The target is large ribosomal subunit protein uL6.

Target sequence: MSRIGKKPIPVPSSVKVEMKNNTFSAKGPKGELAFSVHPDMKVEFEGSVINVTRPTDSINHRALHGMTRSILANLVTGVSAGFEKSLEIQGIGYKANMQGPTLVMSLGLSHNIEFAKPSGVEIEVKDQRVVTVRGIDKHRVGEIAAKIRAFKPPEPYKGTGIRYSGEQVRRKEGKAGAK

Starting binder: EKLTKEEYRFLRNLAEKIYKEFISKTDDKELKDEATIEFADLLEKIKGVDNADELIDKISYYATRLVFLKQ

Computed backbone of the complex, before any changes:
């Protein structure tokens, strides 16, 4: 099925993890999160890594194994470095800056775009062109980043607009065939 | 990797169990409503998914969201 469940979860030194009564908790610089782990899953702390193991190779245990590992990894990352998504503004005269809690962008329109920082995230601008969204909630960070990009998505011909860092112009097939 | 029909059903049922457990343990109406809306969205997004890693990732995202809502 999936290779994800067997991969060890690295635990930064800034994060304290604990397993108590099938409840996993992680405490780090950005907060504290807890999750009730299925009792069949074995969570072991070995130095600076967490290993999740399953008792059998049954379909049920393989699915729980992958899910448990994925959730715990997300919690550890969230309370430590957090999640972030970076955007790059491309175009002559295009720029961004923070004015207090508001992201202000000049994108070649008749007016500036003002985007108030939503709760639960932090927004940073570097060199007036790189906008980084950070938070402990991976979904919210991605959602906010997508809203910012949507103000001026990249043009395929001029290359101007707001793109995710590392975003390439690639063919996107909807439901490309599985092998 | 391609999902079997049994694997898909198990994962979908697990997601519903996670949702129902959150609802049963949560008194805040706004949190319940948000969890319900996101569960409905999850069900739409997993329709036709035939890759195990993709399905696990989508369900894990939802479960993680519920953890953040509780905090």
């Amino acid at each position: 099925m999936s290779r994800i469940g067997k991969k060890p979860i690295p635990v930064p030194s800034s994060v304290k993890v604990e397993m108590k009564n099938n409840t996993f908790s992680a405490k780090g610089p950005k907060g504290e999160l807890a999750f009730s782990v299925h009792p069949d899953m074995k969570v072991e702390f070995e130095g600076s890594v967490i290993n999740v193991t399953r008792p059998t190779d049954s379909i049920n245990h393989r699915a729980l194994h992958g899910m448990t590992r994925s959730i715990l990894a997300n919690l550890v990352t969230g309370v430590s470095a957090g999640f972030e998504k970076s955007l790059e503004i491309q175009g002559i005269g295009y720029k961004a800056n923070m004015q207090g809690p508001t992201l202000v962008m000049s994108l070649g329109l008749s007016h500036n775009i003002e985007f108030a920082k939503p709760s639960g995230v932090e927004i940073e601008v570097k060199d007036q062109r790189v906008v980084t969204v950070r938070g402990i909630d991976k979904h919210r960070v991605g959602e906010i980043a997508a809203k910012i990009r949507a103000f001026k998505p990249p043009e395929p011909y001029k290359g101007t607009g707001i793109r995710y860092s590392g975003e390439q112009v690639r063919r996107k097939e909807g439901k490309a065939g599985a092998k | 990797e391609k999902l079997t029909k049994e694997e898909y059903r198990f994962l979908r049922n697990l997601a519903e169990k996670i949702y129902k457990e959150f609802i049963s343990k949560t008194d805040d109406k706004e949190l319940k409503d948000e969890a319900t809306i996101e569960f409905a969205d999850l069900l739409e997004k997993i329709k036709g998914v035939d890759n195990a890693d993709e399905l696990i990732d989508k369900i894990s995202y939802y479960a993680t969201r519920l953890v953040f809502l509780k905090q």

Every structure and binding outcome here was computed, and nothing was measured.

A63M against uL6: no predicted effect. The binder's A63, in helix 3, sat against the target's I71, and methionine also reached the target's F35 and M67. The extra hydrophobic contact brought no clear benefit, so the starting design remained the current lead.

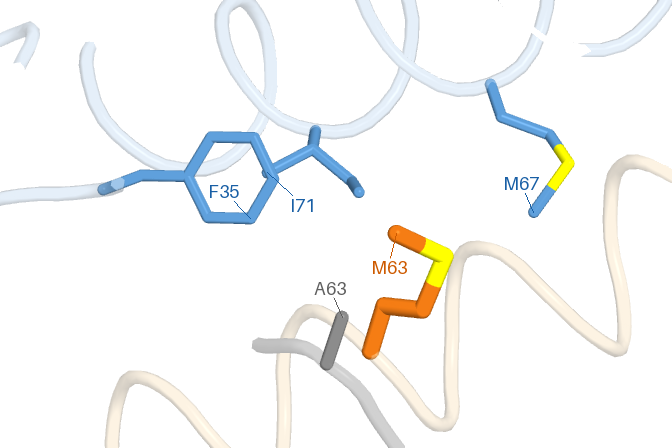
A63M beside the target's F35, M67 and I71, with the old side chain gray, the new one orange and target residues blue. In every panel, a dashed line is a polar contact in that particular model; the text follows the consensus of the predictions, so the two can differ.

R65Q: no change in predicted binding. The binder's R65, also in helix 3, had formed a salt bridge with the target's D137 and leaned on its H139. Glutamine only grazed H139, which suggested that the salt bridge was dispensable.

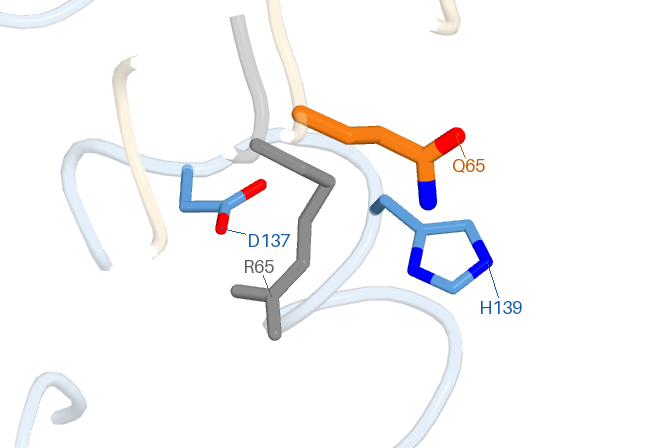
R65Q with the target's D137 and H139.

Compared with the current lead, the binder carrying E1M showed no change in computed affinity. Its N-terminal glutamate had no stable partner, and methionine merely brushed the target's R62.

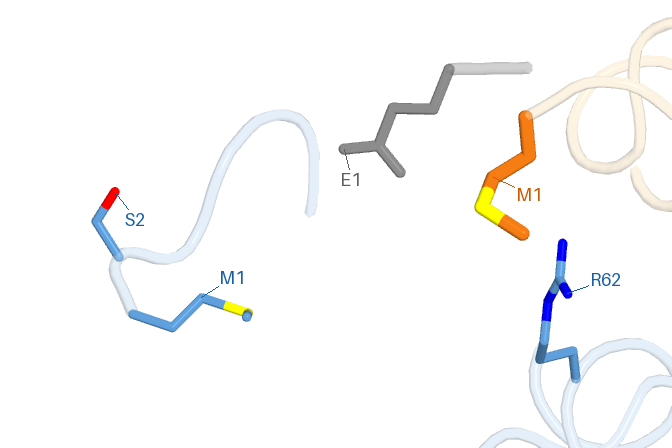
E1M near the target's M1, S2 and R62.

S60Q was predicted to make no difference to binding. The binder's S60, in helix 3, had lightly touched the target's M67, S70 and I71. The variant could not be placed reliably, so the glutamine's contacts were unknown.

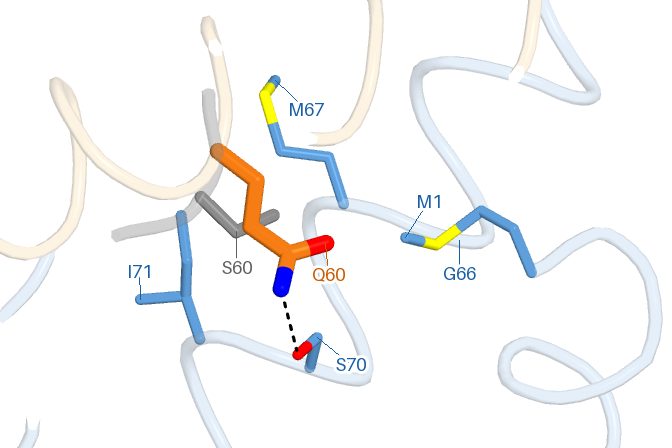
S60Q with the target's G66, M67, S70 and I71.

With E7I and D53K introduced together, the predicted verdict was no change. The binder's E7, in helix 1, had rested on the target's I59, while D53, in helix 3, skimmed the target's S2. Again there was no trustworthy pose to interpret.

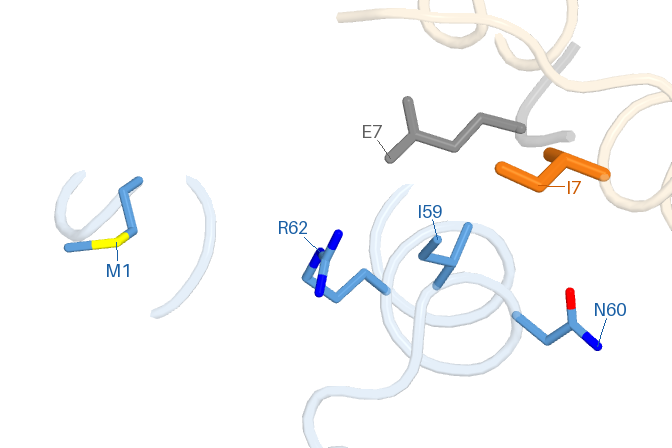
E7I near the target's M1, I59, N60 and R62.

I59R against uL6: predicted to be unfavorable. The binder's I59, in helix 3, had just touched the target's M67. A long, charged side chain may have suited that greasy spot poorly, although the variant's pose was too uncertain to confirm this.

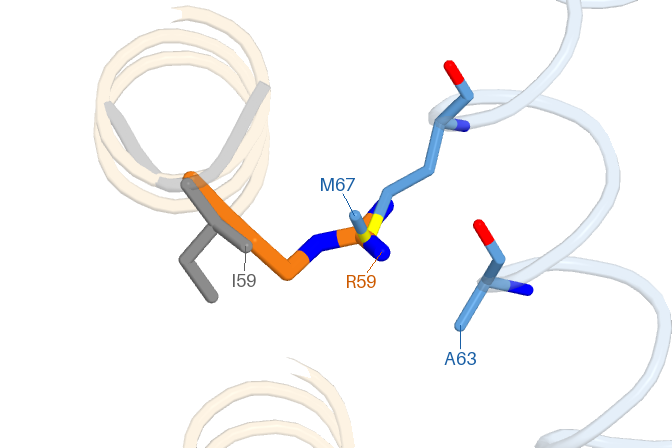
I59R laid onto the earlier design's pose, beside the target's A63 and M67.

E1T: no change in modelled binding. Like the glutamate, threonine at the binder's N-terminus found no lasting contact. The starting design was still the current lead.

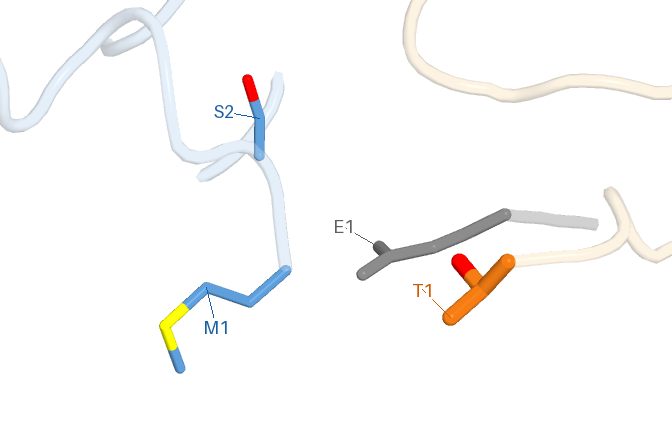
E1T near the target's M1 and S2.

Relative to the current lead, the binder carrying R65H and V67I showed a gain in predicted affinity. H65 traded the salt bridge for a hydrogen bond to the target's D137 and stayed against its H139. Nearby in helix 3, valine had hardly reached the target's A34, F35 and L75, whereas isoleucine, one carbon larger, packed against F35 and L75. The binder's A52 and I56 also settled onto the target's S2 and I4, respectively, while its E38 came close to the target's like-charged E143. Better hydrophobic filling was a plausible cause, but neither mutation was tested alone. This variant became the current lead.

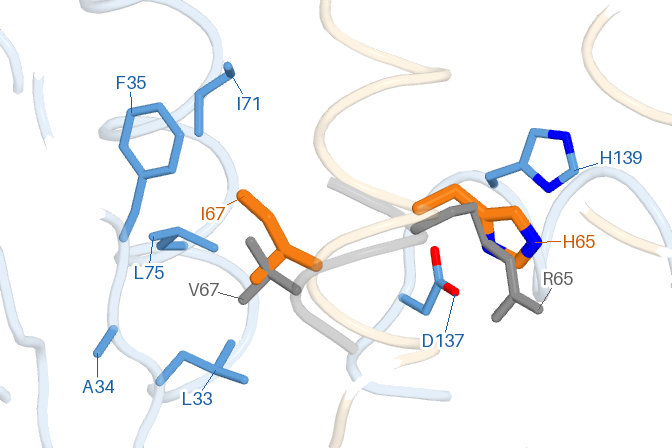
V67I and R65H with the target's F35, L75, D137 and H139.

I56H was predicted to impair binding. The binder's I56, in helix 3, had nestled against the target's I4, G66 and M67. Histidine touched the target's A63 and G66 instead, and the binder's E7 and A52 lost packing at the target's N-terminus. A flat, polar ring seemed a poor substitute on this nonpolar patch.

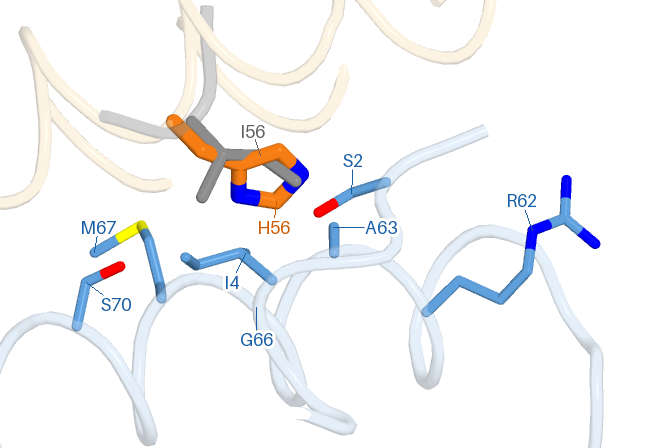
I56H with the target's I4, A63, G66 and M67.

With E7D and A63G introduced, the predicted verdict was severe impairment. The binder's E7 had been lying against the target's M1 and I59 and forming a salt bridge with R62, while the binder's A63 covered the target's I71. No dependable pose emerged. Aspartate has less reach, and glycine removes a methyl group and destabilizes helices, so either could have been responsible.

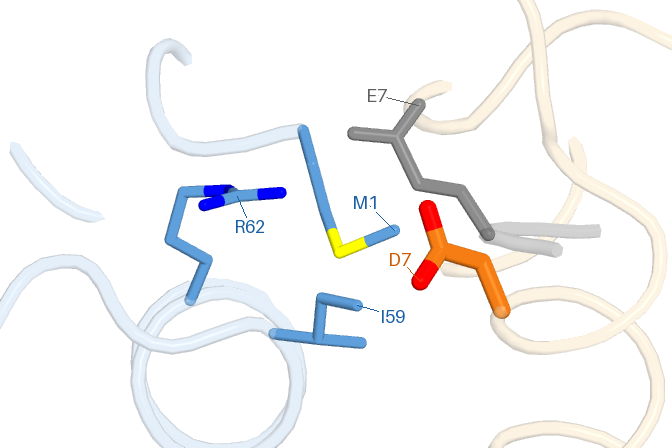
E7D with the target's M1, I59 and R62.

T64G against uL6: unfavorable in the prediction. The binder's T64, in helix 3, had both packed against and hydrogen-bonded to the target's N74. Glycine did neither and only grazed the target's D137. The binder's I56 and F68 lost packing too, suggesting that threonine helped seat the whole helix.

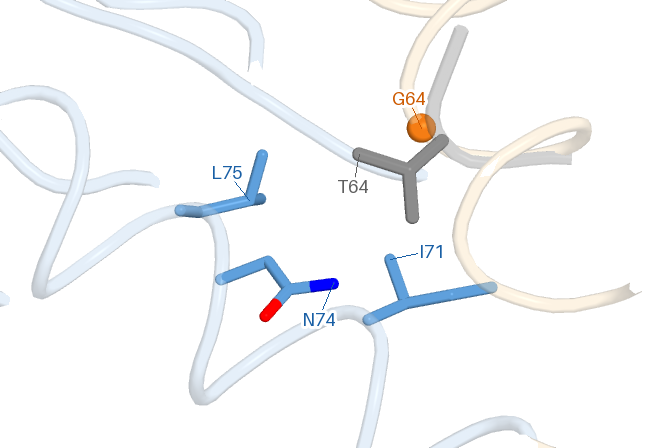
T64G with the target's I71, N74 and L75.

E38A with F68G: a worse binder by prediction. The binder's E38, in helix 2, had hydrogen-bonded to the target's H139, and F68, in helix 3, had covered the target's L33, I136 and D137. Neither replacement held a contact. Losing the large hydrophobic ring was a likely cost, though the two effects were not separated.

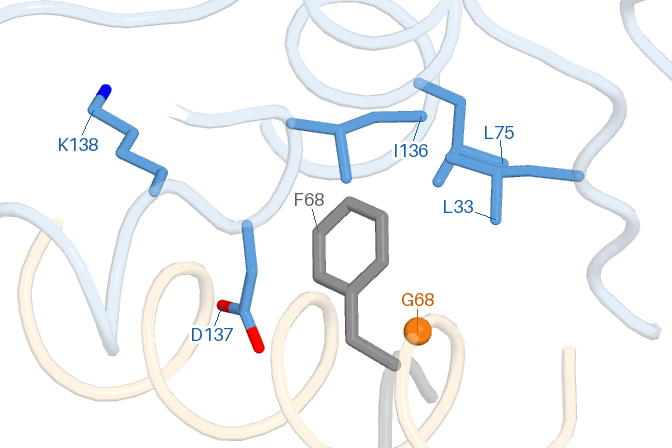
F68G with the target's L33, I136 and D137.

Against the current lead, the binder carrying E38N showed a gain in computed affinity. Glutamate had hydrogen-bonded to the target's H139, but at the price of sitting near the target's negative E143. Neutral asparagine made only light contact with H139, so relief from repulsion apparently outweighed the lost bond. The mutation was carried forward.

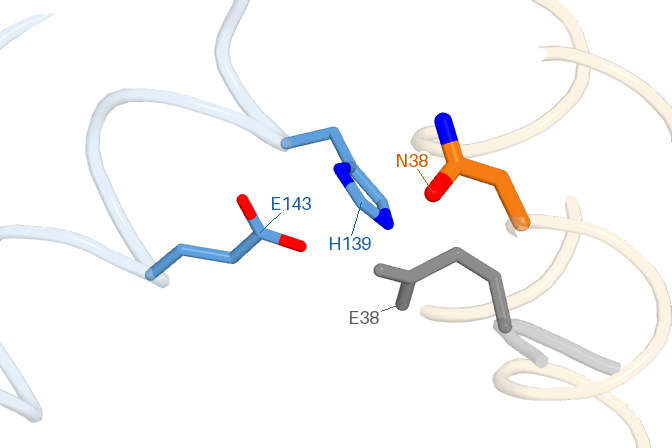
E38N with the target's H139 and E143.

Y61D was predicted to improve binding. The binder's Y61, in helix 3, had hydrogen-bonded to the target's K138 and lain against it. Aspartate kept the packing, formed a salt bridge with that lysine and added a hydrogen bond to the target's N74. A short acid seemed to suit this polar, positive site better than an aromatic ring, and it joined the current lead.

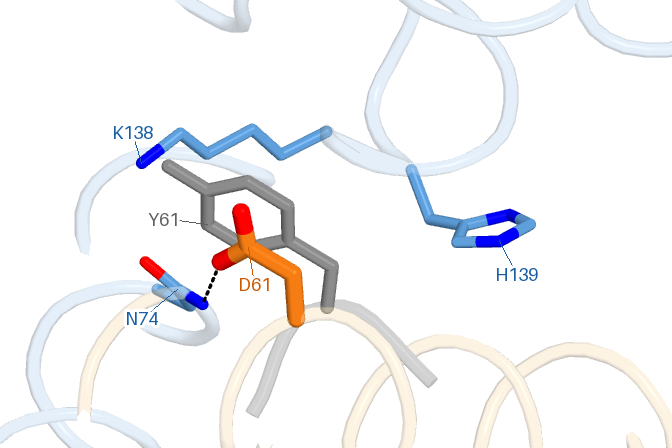
Y61D with the target's N74, K138 and H139.

With I56S and S60L introduced, the predicted verdict was a large impairment. The binder's I56 had been packed against the target's I4, G66 and M67, and its S60 against the target's S70. The variant had no reliable pose. Serine may have stripped away hydrophobic contact, in keeping with I56H, but a contribution from leucine could not be excluded.

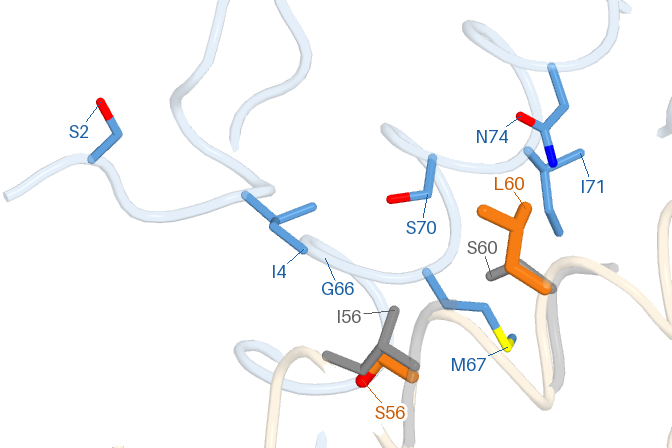
S60L and I56S with the target's I4, G66, M67 and S70.

F68I against uL6: predicted to be favorable. In the current lead, phenylalanine had been touching the target's I136 and D137, and isoleucine reached L33 as well. Elsewhere, the binder's D57 gained a hydrogen bond to the target's S70, and the binder's I18 took up packing on the target's M67 as the binder's I59 let go. The smaller, branched side chain may have let the binder settle more snugly. This variant became the current lead.

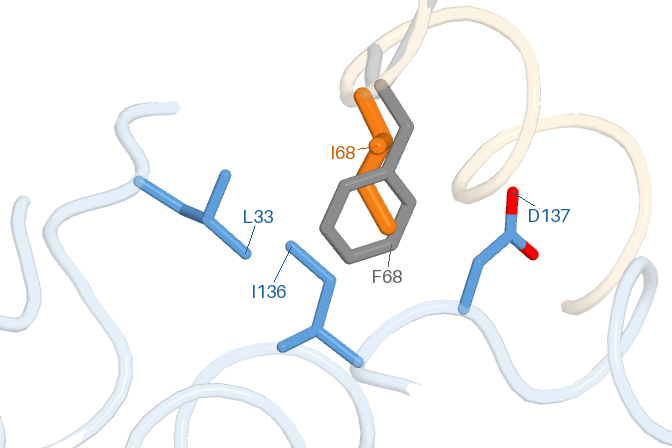
F68I with the target's L33, I136 and D137.

S24E: no change in expected binding. Neither serine nor glutamate at this position in the binder's helix 1 engaged the target, so the mutation was not kept.

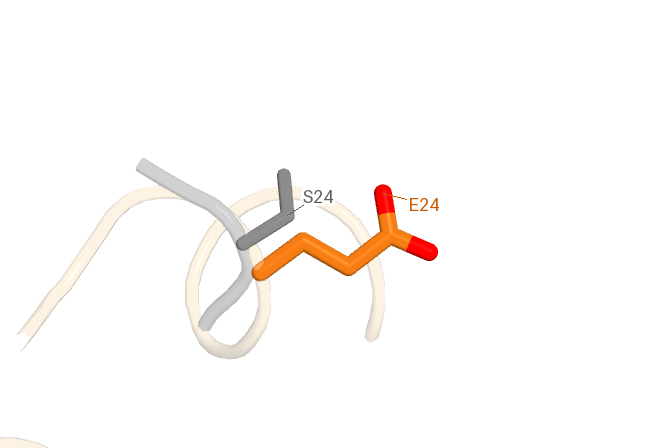
S24E, with no target residue close enough to be drawn.

Compared with the current lead, the binder carrying E7V and I68Y showed a large loss of predicted affinity. V7 kept contact with the target's M1 but gave up its I59 and the salt bridge to R62. Y68 stayed on the target's I136 and D137 but lost L33. Both losses may have mattered, though the earlier neutral result for E7I with D53K cautioned against blaming position 7 alone.

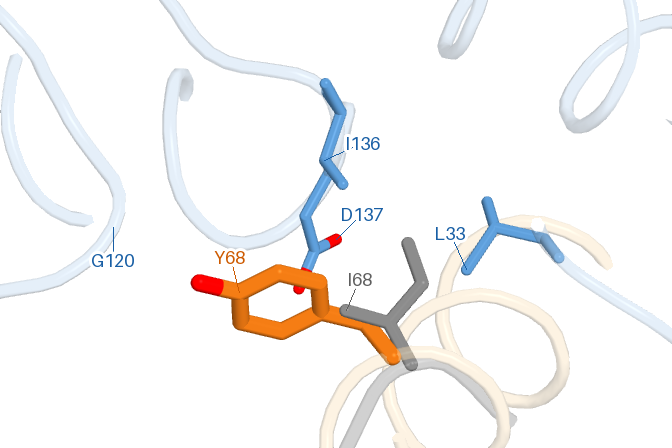
I68Y with the target's L33, I136 and D137.

The best design overall combined E38N, Y61D, R65H, V67I and F68I. It was predicted to bind far better than the starting design, with a confidently modelled interface.

Final binder: EKLTKEEYRFLRNLAEKIYKEFISKTDDKELKDEATINFADLLEKIKGVDNADELIDKISDYATHLIILKQ

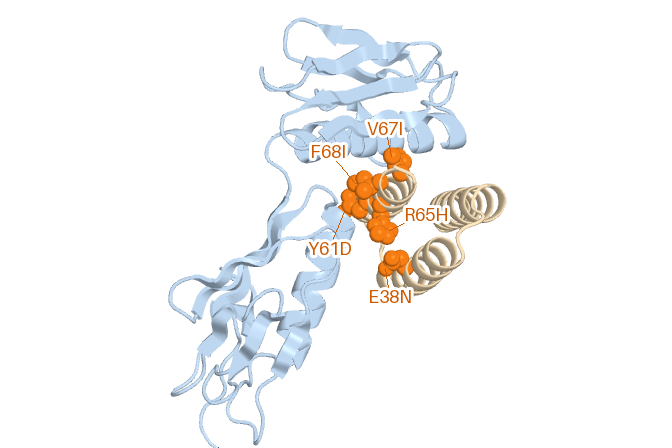
The final complex, with the target pale blue, the binder pale orange and the mutated side chains as orange spheres.

The predictions favored an interface carried mainly by the binder's helix 3. Its hydrophobic positions did best with isoleucine: 56 against the target's I4 and M67, 68 against L33 and I136, and 67 against F35, although that last mutation only arrived together with H65, which hydrogen-bonded to the target's D137. Its polar positions favored threonine at 64 for the target's N74 and aspartate at 61 for N74 and K138. In helix 2, neutral asparagine at 38 was preferred to an acid beside the target's E143. Helix 1 added packing from F10, L11, L14 and I18, with E7 paired to the target's R62.

The predictions disfavored histidine at binder position 56, arginine at 59 and glycine at 64. Serine at 56, leucine at 60, glycine at 63 or 68, tyrosine at 68 and shorter side chains at 7 were also suspect, but were tested only in pairs. Changes at binder positions 1 and 24 offered no predicted gain.